# Mutating a minibinder against a MerR family regulator

The target is a MerR family transcriptional regulator from Dehalococcoides mccartyi.

Target sequence: MSSEKTGEQEKTRGPNNFTMAIAVKLTGVDPYRIRKYEEGGLLTPERTEGHQRLFSEKDIEIIKQAAKLEDEGINVEGIKAILAMRRGERK

Starting binder: DAEREFRRFQRGMRHVLRDARILLRGIRREARRDGGRDRRELRRKLRRLRNESLDMIQDIADYYLEELRDYPELRREVRRIARDAKREVRRETQ

Modelled complex:
């Protein structure tokens, strides 16, 4: 049922389709924290036919921002609120 | 290095279990305030917590199994620790 998505997304396999392993390398944020941010609703990575997560460049930026705020002691709910305000102001 | 990656795995597992226990206590507190009136909602919340925690454990284990592909002794420990963590989640959410 996802064959159309696979064909089109393979054409766009550039830097906007990062696996978990690449996301960890690009952000320096371990997989537990990244999964926690996803579960908290901060990002919604796409899935392959094999159910692997694919992160976009926007997801990478969210992970970086979330990790910085978490390091400052802000919990996921607070991070979500802050990032939503930033997104509304940074069009 | 492999030892650092393995310790990061161990820390991740501890965090998953701690988060699950915190959420579980919240679910049970809410059910007590409701006086047990909505047992279907309680079971639904417990099932969701279990499934999300099990999925997270496996995702984390899969990442570190690949990072440690050249270290079979550490891979065995990753599998054992993940298996034990899943057993604990199932026990606590039944």
């Amino acid at each position: 049922m996802s064959s159309e998505k696979t064909g089109e997304q393979e054409k766009t396999r550039g830097p906007n389709n990062f696996t978990m392993a690449i996301a960890v390398k690009l952000t320096g944020v371990d997989p537990y924290r990244i999964r926690k941010y996803e579960e908290g609703g901060l990002l919604t990575p796409e899935r392959t036919e094999g159910h692997q997560r694919l992160f976009s460049e926007k997801d990478i930026e969210i992970i970086k921002q979330a990790a910085k705020l978490e390091d400052e002691g802000i919990n996921v709910e607070g991070i979500k609120a802050i990032l939503a305000m930033r997104r509304g102001e940074r069009k | 290095d492999a030892e650092r990656e393995f310790r990061r795995f161990q820390r991740g597992m501890r965090h998953v279990l701690r988060d699950a226990r915190i959420l579980l206590r919240g679910i049970r507190r809410e059910a007590r305030r409701d006086g047990g009136r909505d047992r279907r909602e309680l079971r639904r919340k417990l099932r969701r917590l279990r499934n999300e925690s099990l999925d997270m454990i496996q995702d984390i284990a899969d990442y570190y199994l690949e990072e440690l592909r050249d270290y079979p002794e550490l891979r065995r420990e990753v599998r054992r620790i993940a298996r034990d963590a899943k057993r604990e989640v199932r026990r606590e959410t039944q």

All structures and binding effects here are computed predictions, not measurements.

## 1. Y63N

Would the binder mutation Y63N be worth keeping?

No, predicted binding declines sharply. On helix 2, binder Y63 rests against target M20, A21, V24 and P31. Asparagine is probably too short and polar to cover this nonpolar patch, and the variant has no reliable placement. The starting binder remains the template, the best design so far.

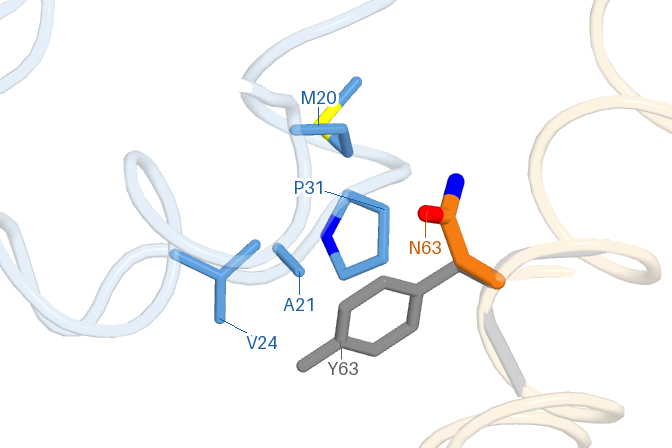
Y63N overlaid on the template's pose, with the old side chain gray, the new one orange, and target M20, A21, V24 and P31 blue. Here and below, any dashes link polar atoms that lie close in one sampled model; the description keeps to bonds found in a majority of the models.

## 2. M56K

Does M56K sacrifice predicted binding strength?

Yes, it does. On helix 2, binder M56 lies against target Y32, R35 and E39. With lysine the docking becomes uncertain, perhaps because a positive charge beside target R35 replaces nonpolar packing.

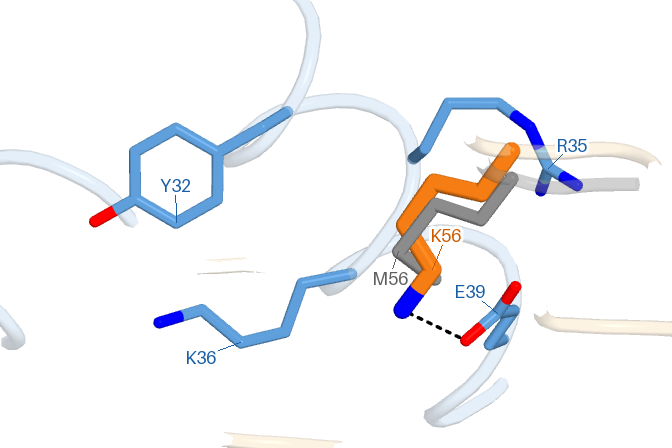
M56K with target Y32, R35, K36 and E39.

## 3. D59L

Is the D59L variant predicted to bind more tightly or more loosely than the template?

Far more loosely. Binder D59, on helix 2, forms salt bridges with target R35 and R53. Leucine cannot pair with either arginine, which may explain why no dependable complex emerges.

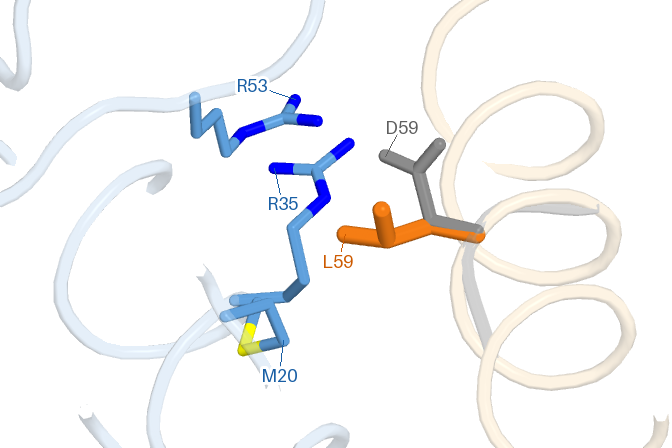
D59L overlaid on the template's pose, with target M20, R35 and R53.

## 4. Y64L

If Y64L were adopted, would it help binding?

No, modelled binding falls steeply. Binder Y64, on helix 2, contacts target P31, while the leucine variant has no clear bound position. Aromatic rings often stack well on proline, and a branched side chain may be a poor substitute.

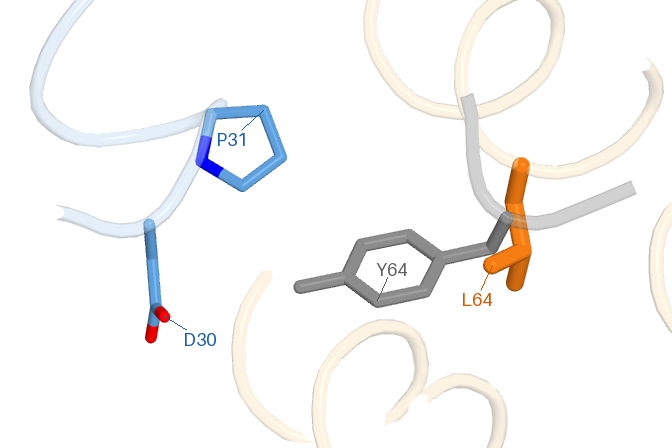
Y64L with target D30 and P31.

## 5. G12K

Does G12K cost binding strength?

Yes, the predicted loss is large. Binder G12, on helix 1, only grazes target Y32. The lysine variant cannot be placed reliably, possibly because a long, charged side chain crowds this spot.

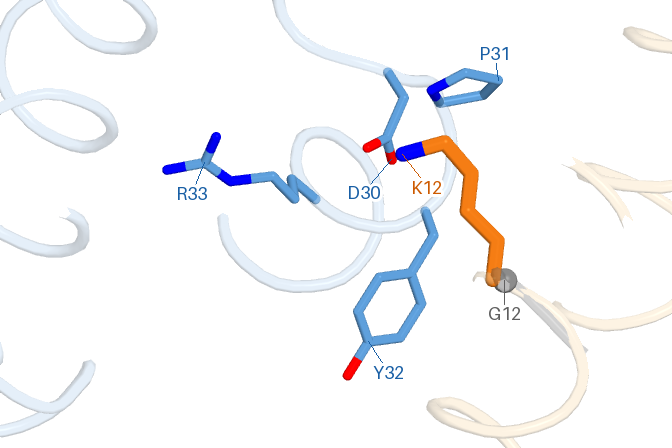
G12K overlaid on the template's pose, with target D30, P31, Y32 and R33.

## 6. E92L

Does E92L tighten or loosen predicted binding?

It tightens it, and this variant becomes the template. Binder position 92, on helix 3, makes no lasting target contact as either glutamate or leucine, so the contacts do not explain the gain.

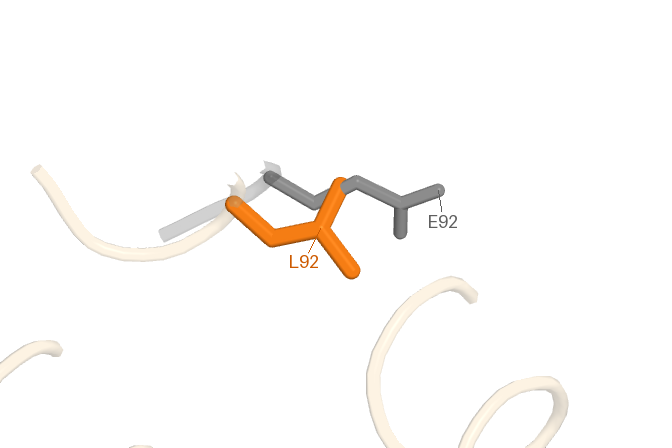
E92L, with no target residue near enough to draw.

## 7. D55Y, Y63F and E67N

Would D55Y, Y63F and E67N be worth adopting together?

No, predicted binding declines greatly. On helix 2, binder D55 loses the charge that paired with target R35 and R53, and Y63 loses its hydroxyl at the nonpolar patch. Binder E67 has no stable contact to lose. The new arrangement is uncertain, and no single mutation can be blamed.

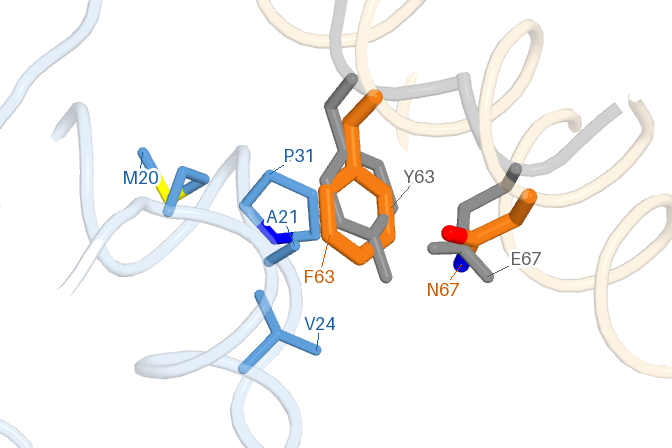
Y63F and E67N with target M20, A21, V24 and P31.

## 8. D19Y

Does D19Y give up binding strength?

Yes, computed strength drops. Binder D19, on helix 1, hydrogen-bonds to target Y32. A bulky tyrosine probably cannot reproduce that bond, though the variant's placement is too uncertain to tell.

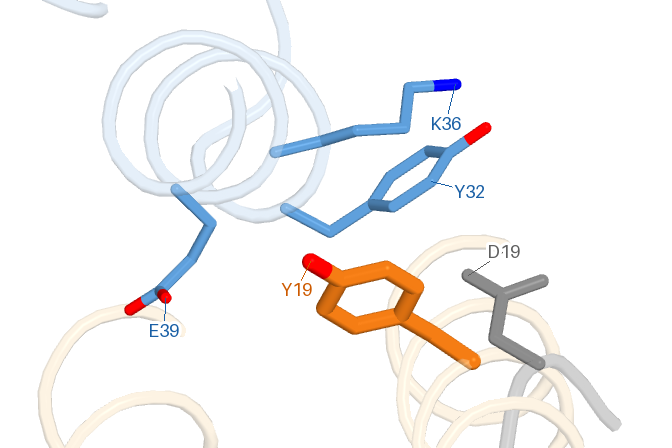
D19Y with target Y32, K36 and E39.

## 9. M56E

Is M56E expected to bind more tightly or more loosely than the template?

Much more loosely. Glutamate replaces the methionine nestled against target Y32, R35 and E39, and no convincing complex results. Repulsion from target E39 may contribute, but lysine also hurts, suggesting that either charge suits this site poorly.

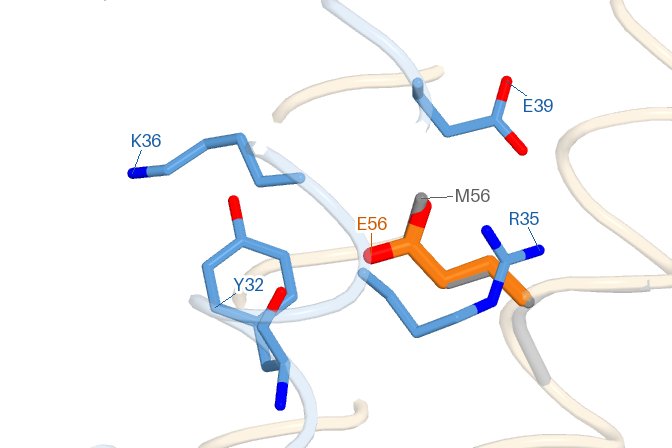
M56E overlaid on the template's pose, with target Y32, R35, K36 and E39.

## 10. R11N, Y63R and Y64F

Would R11N, Y63R and Y64F be worth keeping as a set?

No, predicted binding deteriorates badly. Binder R11, on helix 1, has no consistent target contact, whereas both tyrosines touch target P31. A charged arginine on the nonpolar patch is a plausible cause, but the variant has no trustworthy docking and its mutations are not tested separately.

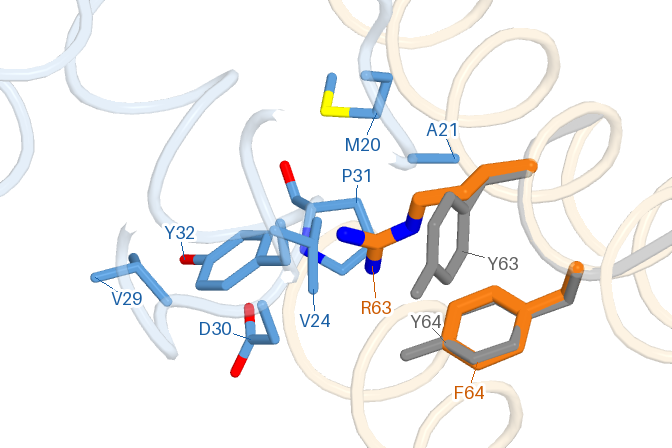
Y63R and Y64F overlaid on the template's pose, with target residues including M20, A21, V24 and P31.

## 11. H15N, E52Q and D55S

Do H15N, E52Q and D55S sacrifice binding strength?

No, predicted strength improves, and all three join the template. On helix 1, binder N15 touches target Y32 as histidine did. On helix 2, binder E52 and D55 both sat near the like charge of target E39. Now Q52 hydrogen-bonds to that glutamate, while S55 trades salt bridges with target R35 and R53 for a hydrogen bond to R35. Binder M56 loses contact with target E39. Reduced repulsion may outweigh these losses, but the credit belongs to the set.

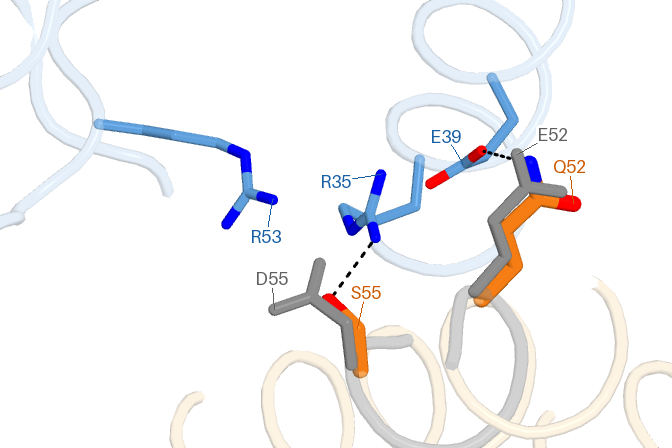
D55S and E52Q with target R35, E39 and R53.

## 12. D59T

Does D59T make modelled binding tighter or looser?

Looser than the template's. Binder T59 still leans on target R35 and hydrogen-bonds to R53, but both salt bridges disappear. A neutral hydroxyl seems to replace the negative charge only partly.

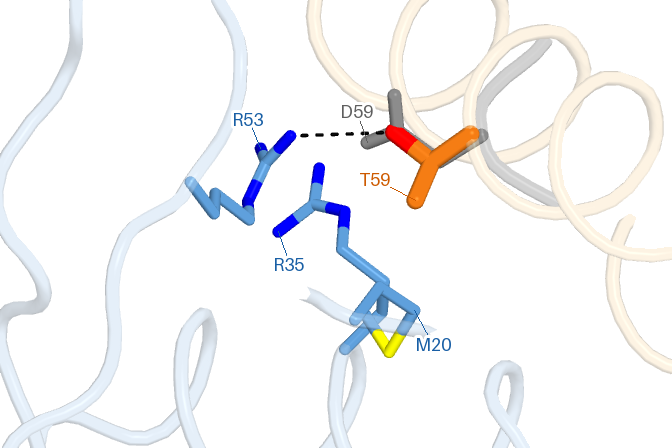
D59T with target M20, R35 and R53.

## 13. M56Q

If M56Q were adopted, would binding benefit?

No, predicted binding declines sharply. Binder M56 contacts target Y32 and R35, whereas glutamine contacts R35 and E39 and leaves Y32. With lysine and glutamate also unfavorable, methionine's nonpolar character appears to matter, beyond simply being uncharged.

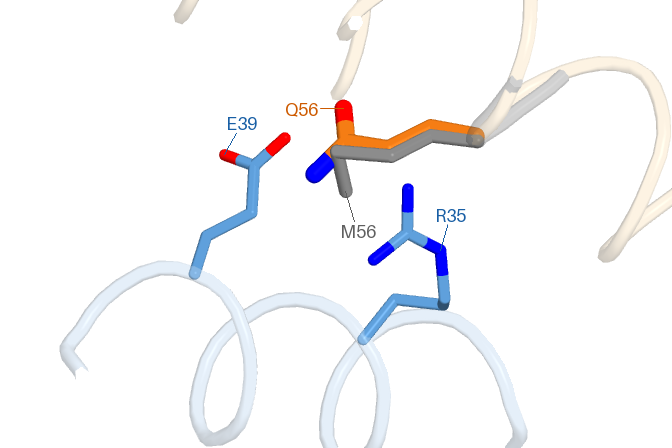
M56Q with target R35 and E39, the old binder overlaid on the new pose.

## 14. G12S

Does G12S cost binding strength?

No, computed strength improves, and the template takes on G12S. Where glycine brushed only target Y32, serine lightly touches D30 too, and binder M56 regains contact with target E39. A small polar side chain may fit where lysine does not, though such faint contacts are a tentative explanation.

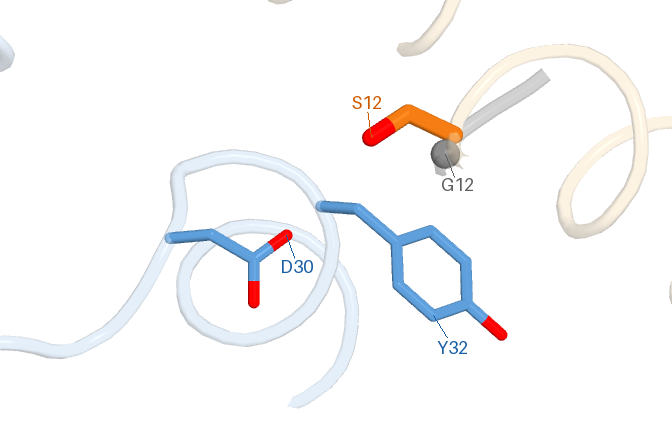
G12S with target D30 and Y32.

## 15. D70N

Is D70N predicted to bind more tightly or more loosely than the template?

More tightly, so it is carried forward. Binder position 70 lies in a loop, and neither residue holds a contact with the target. The mutation removes a negative charge, but the contacts offer no explanation.

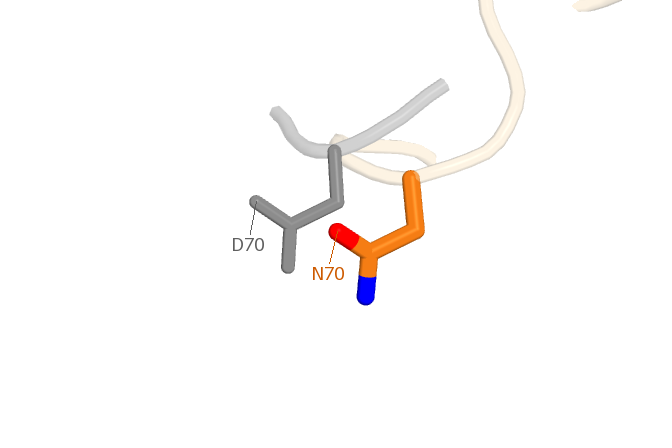
D70N, with no target residue near enough to draw.

## 16. Y64V

Would Y64V be worth keeping?

No, predicted binding drops steeply. Binder V64 loses the tyrosine's contact with target P31, although binder R8 now settles against target D30, and binder S12 against target Y32. As with leucine, a smaller aliphatic group seems unable to replace the ring.

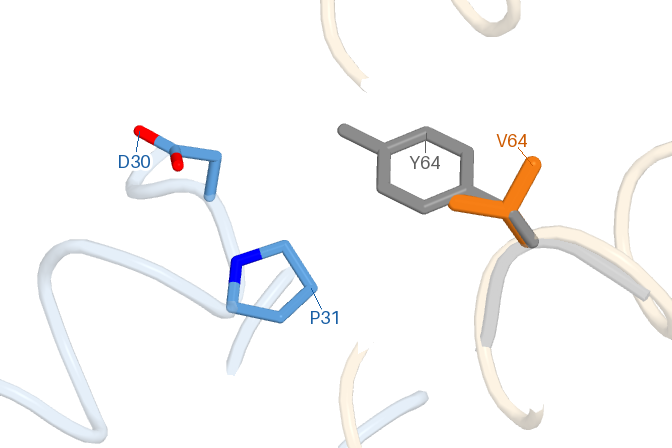
Y64V with target D30 and P31.

## 17. N15V, Q52N and D59T

Do N15V, Q52N and D59T sacrifice predicted strength?

Yes, a great deal. Binder V15 still touches target Y32, and binder N52 keeps the hydrogen bond to target E39. However, D59T again removes both salt bridges, and binder I60 parts from target P31. D59T alone costs less in an earlier template, so the other mutations may add to the damage.

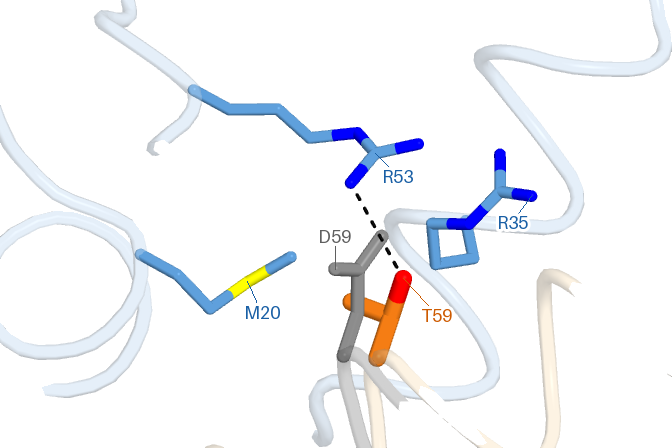
D59T with target M20, R35 and R53.

## 18. D59E

Does D59E tighten or loosen modelled binding?

It loosens it greatly. Binder E59 keeps both salt bridges, but its packing shifts from target R35 to R53, and binder M56 loses touch with target E39. The extra methylene probably disturbs the fit, so length appears to matter alongside charge.

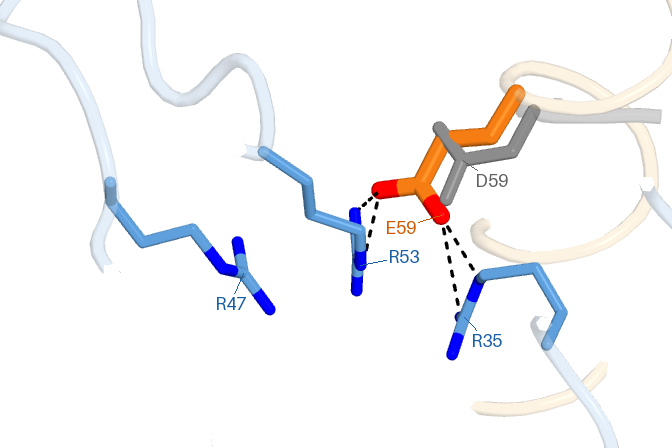
D59E with target R35, R47 and R53.

## 19. D59E, I60V and Y64H

Would D59E, I60V and Y64H be worth adopting together?

No, predicted binding declines heavily. On helix 2, binder E59 keeps its salt bridges and H64 still meets target P31, but binder V60 loses that proline and retains only target Y32. Binder Q52 stops packing against target E39, and binder S55 loses its hydrogen bond to target R35. New salt bridges from binder R8 and R11 to target D30 do not compensate. D59E is very harmful alone, leaving the other mutations' effects unresolved.

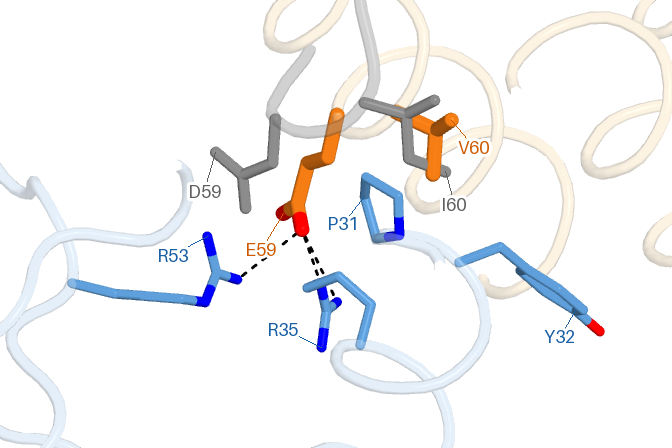
D59E and I60V with target P31, Y32, R35 and R53.

## What the target wants from a binder

The best design is variant 15, which carries G12S, H15N, E52Q, D55S, D70N and E92L. It is predicted to bind far better than the starting binder, with a confidently modelled interface.

Final binder: DAEREFRRFQRSMRNVLRDARILLRGIRREARRDGGRDRRELRRKLRRLRNQSLSMIQDIADYYLEELRNYPELRREVRRIARDAKREVRRLTQ

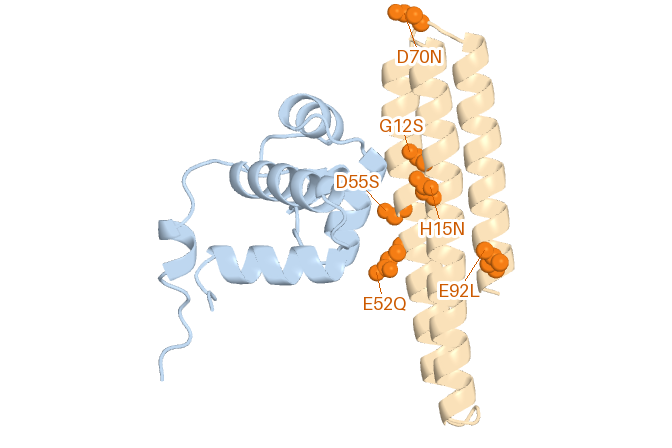
The final complex, with the target pale blue, the binder pale orange, and side chains that differ from the start as orange spheres.

The predictions favor an interface carried mainly by binder helix 2. They favor tyrosine at 63 over target A21, V24 and P31, tyrosine at 64 against P31, and methionine at 56 against Y32, R35 and E39. Binder I60 also spans target P31 and Y32, though it is never mutated alone. At binder position 59, aspartate appears to offer both the charge and the length that target R35 and R53 prefer.

Around this core, the predictions favor neutral polar Q52 and S55 on the binder near target E39 and R35, tested as a set with binder N15. On helix 1 they favor a small serine at 12 and an aspartate at 19 to hydrogen-bond with target Y32. Binder N70 and L92 help for reasons the contacts do not reveal.

The predictions argue against bulky replacements at binder positions 12 and 19, polar or charged ones at 56, a neutral or longer side chain at 59, and loss of the aromatic ring at 63 or 64.